The target is Translation elongation factor EFTu-like domain-containing protein.

Target sequence: MEEVSPAEEGKLIGKVTHYFSNIGVAVIELSDTLKVGDTIRIVGGETDFNQVVESMEVEHQKVKEAKSGDSVGLKVSQKVRDGYKAYKL

Starting binder sequence: SKKKLIKKFHKLLKESPEAFVKNFESLSKRLKKMLKNGEEDDEDDEDDNADTYYFQLFQYKLIYKKLKKKLQQ

Here is the predicted structure of the unmutated complex.
Amino acid sequence: MEEVSPAEEGKLIGKVTHYFSNIGVAVIELSDTLKVGDTIRIVGGETDFNQVVESMEVEHQKVKEAKSGDSVGLKVSQKVRDGYKAYKL
Amino acid sequence: SKKKLIKKFHKLLKESPEAFVKNFESLSKRLKKMLKNGEEDDEDDEDDNADTYYFQLFQYKLIYKKLKKKLQQ
Repeated sequence: MEEVSPAEEGKLIGKVTHYFSNIGVAVIELSDTLKVGDTIRIVGGETDFNQVVESMEVEHQKVKEAKSGDSVGLKVSQKVRDGYKAYKL
Repeated sequence: SKKKLIKKFHKLLKESPEAFVKNFESLSKRLKKMLKNGEEDDEDDEDDNADTYYFQLFQYKLIYKKLKKKLQQ
């Protein structure tokens, strides 16, 4: 039962622009609002996973909310690559 | 040292956006050179891997681009 409904697809909120593999940090350039506690879905290539945003940084500061135009750094549970899409569920 | 350079980025930014923009390129080149040469402040420290410094530099570069654009207006 692997059905993904349109309502569970989420809203596009950004794209991965960089990944620091040795520390597991992805940089996501936002096109919409993201908050600590949101669940995001990262999709690209064969990668498709969900995770909760437990913390994020913008301009070297931990923030609880980030907006369109911000580049957020956050730890991700799986390897990602530039161009992957991020959705808020 | 790499840690001292990161502290200098932070200090300059707090003191003056103009000073940060003026010095960014030279400090960035110095840090990148240290990282390429494999220079170690403390190679046993897990937080002292190169990606930690590249991530911090990346974030300062984003700030630099914003401030440079603002100061050109």

All structures and binding outcomes here are computed predictions rather than measurements.

## Variant 1

In the binder's third helix, D51 touches target F20, N22 and I23 and hydrogen-bonds to the backbone of S21 and N22. Binder F55 covers target F20, I23, V25, V27 and G73, while binder I63 meets target E59. What do D51V, F55I and I63D do together?

Result: They are predicted to destabilize the complex severely, and the starting design stays. No reliable pose emerges. Valine cannot make aspartate's side-chain hydrogen bonds, and isoleucine may cover the hydrophobic patch poorly, but neither effect is isolated.

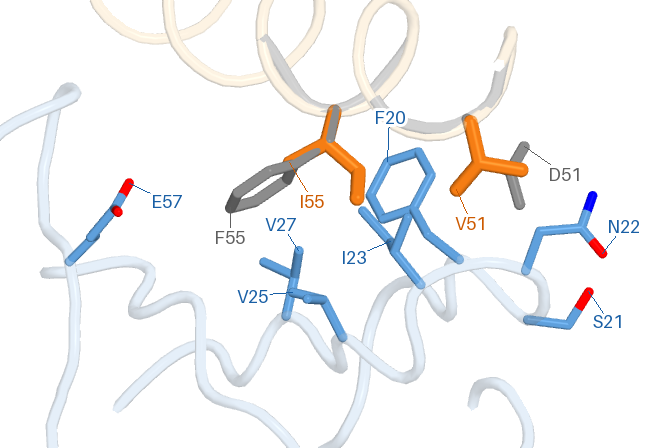
F55I and D51V laid onto the earlier pose near target F20, N22 and V25, with old side chains gray, new ones orange and target residues blue. These views use one predicted model apiece and draw its polar contacts as dashes; the discussion ignores those that don't recur across predictions.

## Variant 2

Binder F58 lies against target H18, F20 and V27, sharing a patch with binder F55. K14, in the binder's first helix, has no steady contact. How do K14Q, F55Y and F58K fare?

Result: The swaps are predicted to impair binding and are dropped. The binder's placement is uncertain, but a hydroxyl and a charge probably suit this largely nonpolar surface poorly.

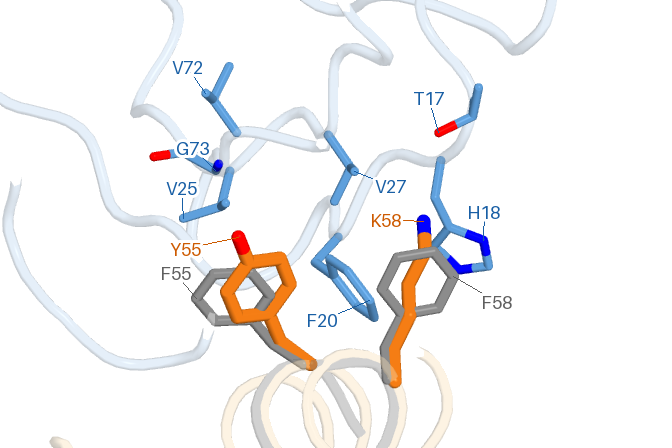
F55Y and F58K laid onto the earlier pose beside target H18, F20, V25 and V27.

## Variant 3

Binder T52 grazes target I23, and binder Y60 rests on target H60, hydrogen-bonding to it through its own backbone. What follows from T52V and Y60H?

Result: Predicted binding is essentially unchanged, so neither is kept. V52 still only grazes I23, and the new histidine touches and hydrogen-bonds to target H60. That target residue gains contact with binder H10 but loses binder Q56, so the changes may cancel.

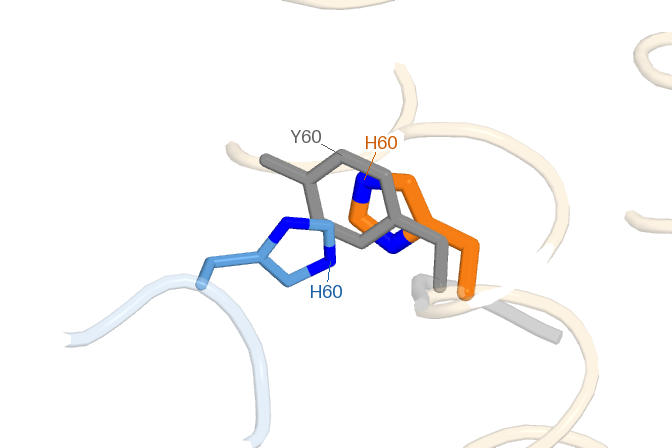
Binder swap Y60H beside target H60.

## Variant 4

Binder K8 and K61, in the first and third helices, make no lasting contact with the target. What is the effect of K8E and K61A?

Result: The predicted stability of the complex stays about the same, and the starting design remains. Neither new residue engages the target, which probably explains why the shift in charge matters little.

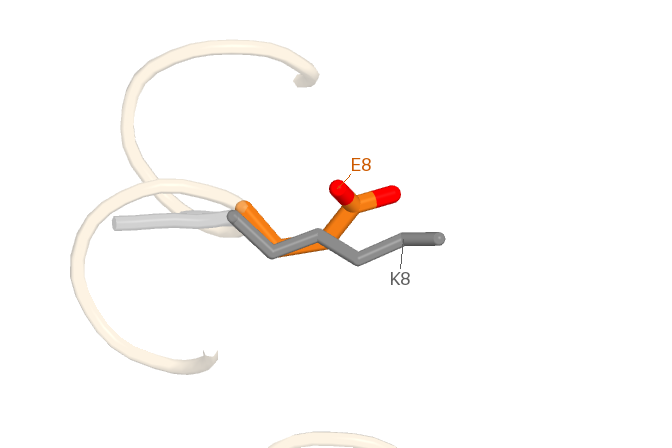
Binder swap K8E, with no target residue close enough to draw.

## Variant 5

E18, in the binder's second helix, has no steady target partner, whereas binder Y60 leans on target H60. How does the complex respond to E18V and Y60L?

Result: The pair is predicted to diminish binding and is discarded. There is no dependable pose to inspect. Leucine, having neither a ring nor a polar group, may be a poor partner for histidine, though E18V could also contribute.

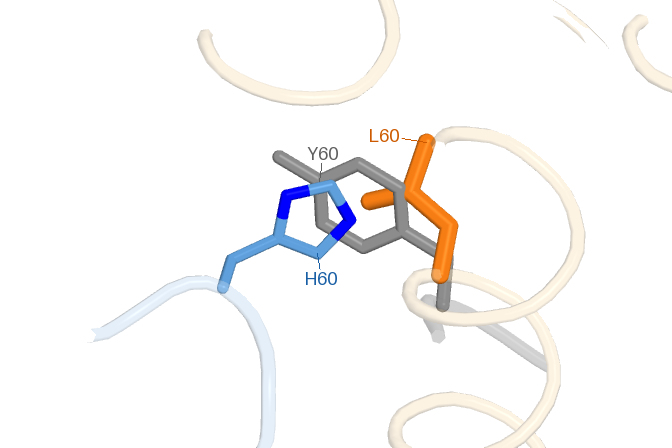
Binder swap Y60L beside target H60.

## Variant 6

Binder Y54 touches target F20, and binder Q56 touches target H60 and bonds to it through its own backbone. Binder Q59 hydrogen-bonds to target E57 and the H60 backbone. What happens with Y54F, Q56M and Q59A?

Result: This variant is predicted to destabilize the complex and is set aside. Its contacts cannot be assigned reliably. Alanine lacks the amide with which Q59 makes its bonds, a plausible cause that is not separated from the other swaps.

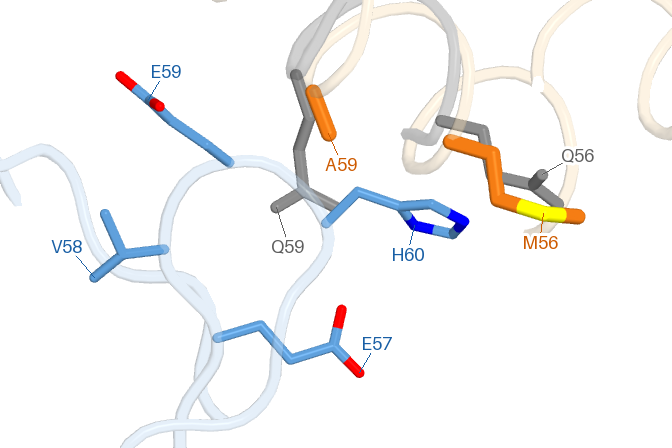
Binder swaps Q59A and Q56M near target E57, V58, E59 and H60.

## Variant 7

Binder D51 sits against the target's S21 to I23 loop, binder F58 on target H18, F20 and V27, and binder I63 on target E59. What comes of D51F, F58W and I63V?

Result: They are predicted to impair binding greatly and are not kept. No clear binding arrangement appears. Phenylalanine cannot replace the hydrogen bonds to the loop, and the bulkier side chains at 51 and 58 may crowd the interface.

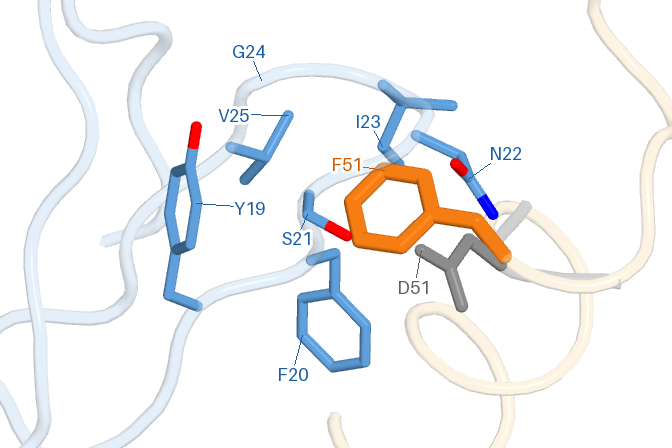
D51F laid onto the earlier pose near target F20, S21, N22 and I23.

## Variant 8

N49, in a binder loop, brushes target N22 and I23, while binder F55 occupies the patch around target F20, V25 and V27. How do N49R and F55K affect binding?

Result: They are predicted to diminish it sharply, leaving the starting design as the best design so far. The pose is unresolved. Placing a charged lysine on hydrophobic side chains is a likely cost, although the arginine may add to it.

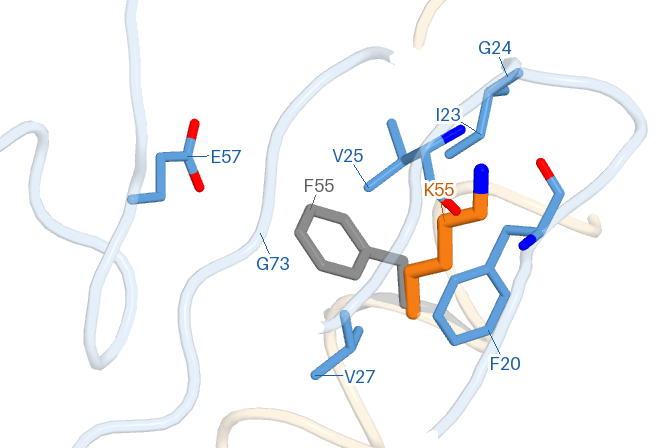
F55K laid onto the earlier pose among target F20, I23, V25, V27 and G73.

## Variant 9

Binder H10, in the first helix, has no steady contact, and binder Y60 meets target H60 through packing and a backbone hydrogen bond. What do H10E and Y60F bring?

Result: The pair is predicted to boost binding greatly, and both swaps are carried forward. E10 now touches and hydrogen-bonds to target H60, against which F60 still packs. The backbone bonds from binder positions 56 and 60 disappear, as does the contact of binder F55 with target I23. A carboxylate and an aromatic ring plausibly suit the histidine well, but their contributions are not separated.

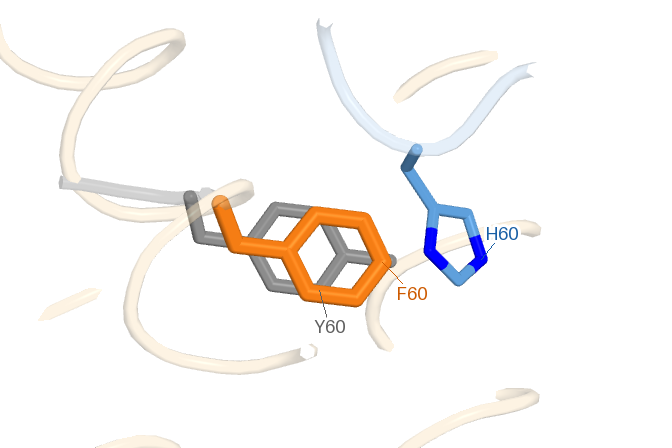
Binder swap Y60F beside target H60.

## Variant 10

Binder D51 bonds to the backbone of target S21 and N22, and binder F58 covers target H18, F20 and V27. How do D51V and F58S compare with the best design so far?

Result: They are predicted to destabilize the complex severely and are rejected. No trustworthy pose is found. The swaps remove both a hydrogen-bonding group and a broad ring, probably loosening neighboring parts of the interface at once.

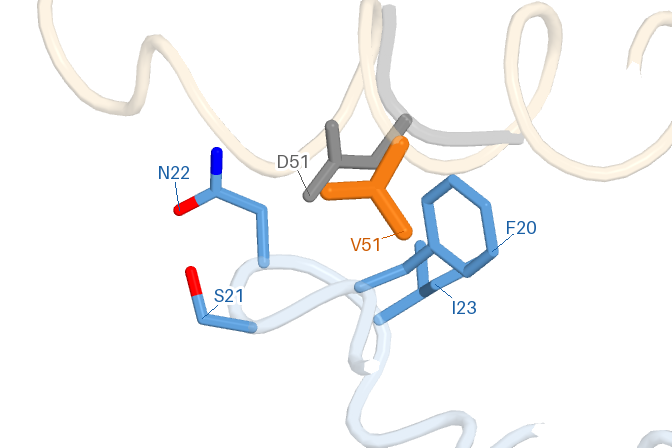
D51V laid onto the earlier pose near target F20, S21, N22 and I23.

## Variant 11

Binder E10 hydrogen-bonds to target H60. Among the binder's loop residues, N49 touches target I23 and E40 has no steady partner. What is the outcome of E10K, E40D and N49D?

Result: The set is predicted to impair binding and is not adopted. K10 only skims target H60, D40 stays free, and D49 touches target N22 and I23. Backbone-mediated bonds appear from binder Q56 and F60 to target H60, and from binder Q59 to target E59. The charge reversal at position 10 may outweigh these gains.

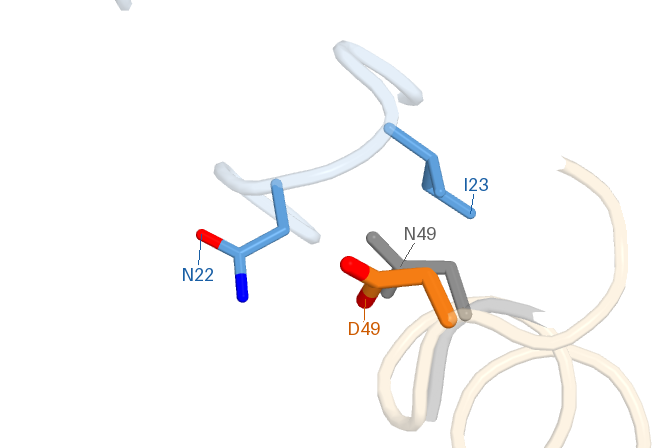
Binder swap N49D beside target N22 and I23.

## Variant 12

Binder Q59 bonds to target E57 and the backbone of target H60, the histidine on which binder F60 rests. Where do Q59Y and F60Y lead?

Result: They are predicted to diminish binding greatly, so Q59 and F60 stay. The binder has no well-defined placement. Since the starting design accommodates Y60, suspicion falls on the bulky Y59, which may be unable to reproduce glutamine's bonds, though undoing Y60F could also cost something.

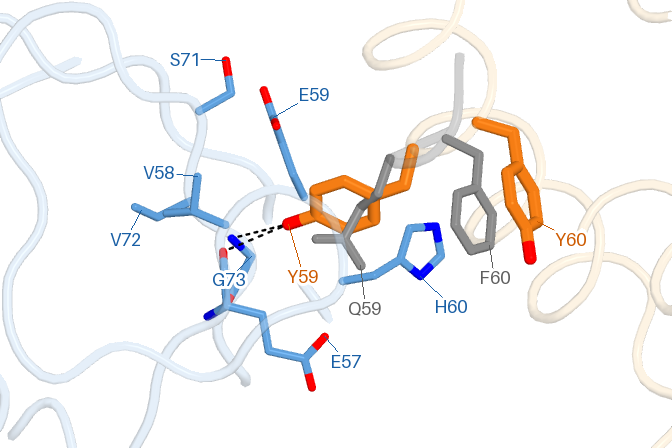
Binder swaps Q59Y and F60Y near target E57, E59, H60 and S71.

## Variant 13

The rings of binder Y54 and F60 touch target F20 and H60, respectively. What happens with Y54K and F60N?

Result: Predicted binding holds roughly level, and the best design so far is retained. K54 still touches target F20, and N60 hydrogen-bonds to target H60, which loses its contacts with binder E10 and Q56. Binder F55 gains contact with target E57, and binder Q59 bonds to the target E59 backbone. Neither replaced ring seems essential, and the new contacts may offset those lost.

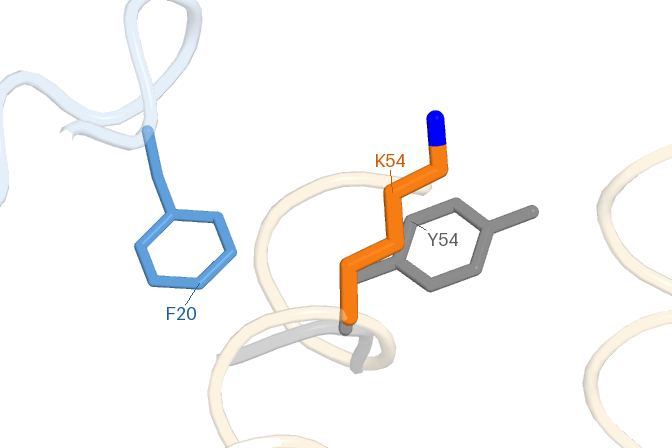
Binder swap Y54K beside target F20.

## Variant 14

Binder N49 rests on target I23, and binder D51 bonds to the backbone of target S21 and N22. How do N49D and D51E fare?

Result: They are predicted to improve binding, and both are kept. D49 still touches I23, while E51 keeps aspartate's contacts and adds a bond to the target I23 backbone. Binder Y54 loses contact with target F20. The longer carboxylate may reach more of the loop, but the gain could also come from D49.

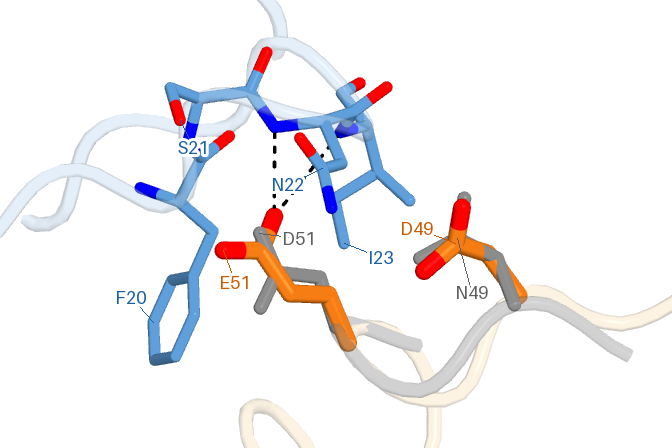
Binder swaps D51E and N49D near target F20, S21, N22 and I23.

## Variant 15

Binder F55 lies over target F20, V25, V27 and G73, while binder L62 just reaches target S71. What do F55V and L62Q do?

Result: The swaps are predicted to impair binding severely and are dropped. No convincing pose remains. Valine is hydrophobic but probably too small to span this patch, in line with the variant carrying F55I, though both include other swaps.

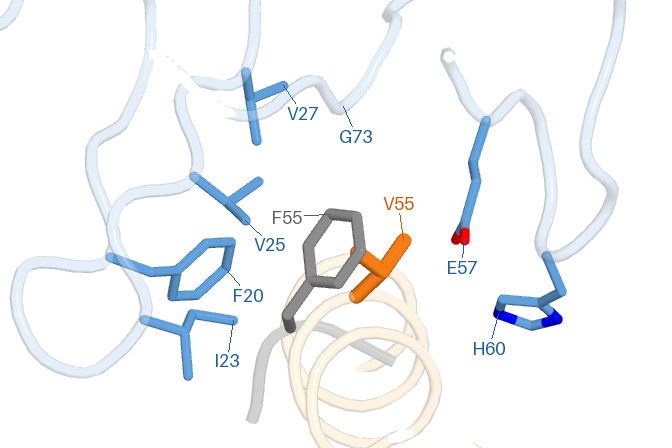
Binder swap F55V near target F20, V25, V27 and G73.

## Variant 16

Binder loop residues E40 and D48 lack steady contacts, and binder E51 bonds to the backbone of target S21, N22 and I23. What follows from E40D, D48V and E51D?

Result: The combination is predicted to stabilize the complex and is carried forward. D40 and V48 stay off the target, and D51 gives up the bond to I23. Binder D49 now touches and hydrogen-bonds to target N22, and binder Y54 returns to target F20. The binder's loop may settle more favorably, but the contacts do not reveal which swap is responsible.

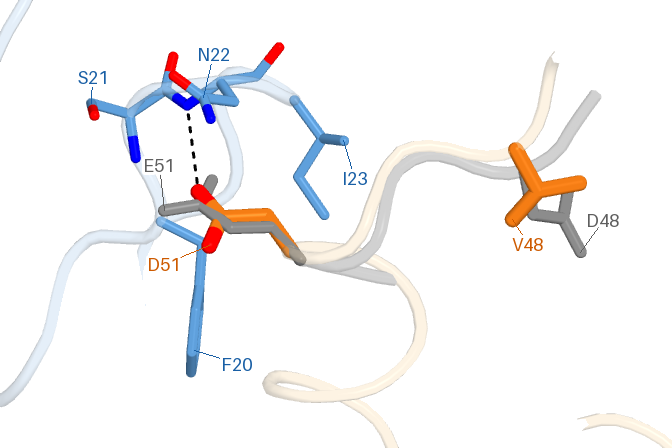
Binder swaps E51D and D48V, shown with target F20, S21, N22 and I23.

## Variant 17

Binder E10 hydrogen-bonds to target H60, and binder F58 sits on target H18, F20 and V27. What is the effect of E10H and F58S?

Result: They are predicted to diminish binding sharply, and neither is kept. H10 touches target H60 without a hydrogen bond, and S58 only grazes target F20. Binder Q59 loses its bond to target E57, although the backbone of binder Q56 regains one to target H60. Losing the aromatic cover and the carboxylate probably both matter.

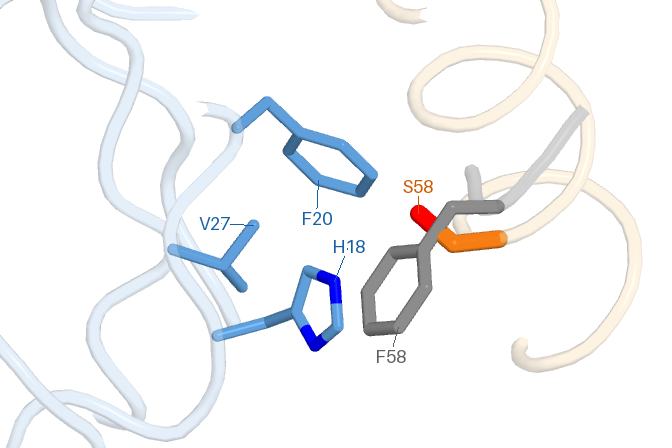
Binder swap F58S beside target H18, F20 and V27.

## The design and its target

The best design overall is variant 16, which carries H10E, E40D, D48V, N49D and Y60F. Together these swaps are predicted to improve binding greatly over the start.

Final binder sequence: SKKKLIKKFEKLLKESPEAFVKNFESLSKRLKKMLKNGEDDDEDDEDVDADTYYFQLFQFKLIYKKLKKKLQQ

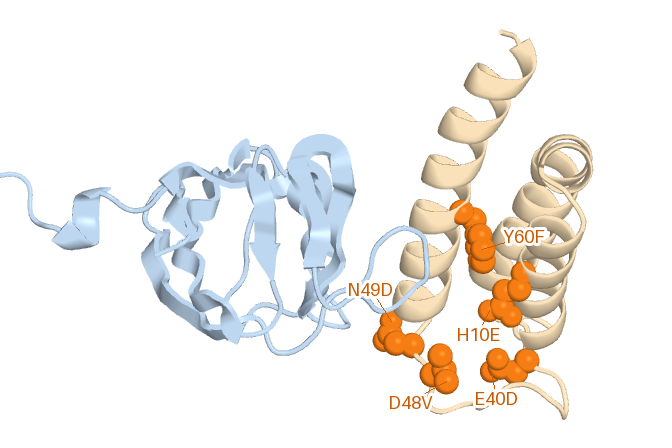
The whole final complex, with the target pale blue, the binder pale orange and side chains that differ from the start as orange spheres.

The predictions favor a helix that lays phenylalanines at binder positions 55 and 58 across the target's strands, around F20, V25 and V27. For the target's S21 to I23 loop, they favor aspartate or glutamate at binder position 51, with binder D49 alongside. Around target H60, they favor glutamate at binder position 10 together with phenylalanine at 60, although polar residues that hydrogen-bond to the histidine also appear tolerated at 60. Binder Q59 links target E57 to the H60 backbone. Target E59 meets binder I63 and forms a salt bridge with binder K66, a position no variant tests.

Binder positions 8, 52, 54 and 61 appear more forgiving. The predictions disfavor smaller, polar or charged replacements for F55 and F58, hydrophobic residues at 51, alanine or tyrosine at 59, leucine at 60 and lysine at 10. Because every variant combines swaps, each of these preferences remains an inference.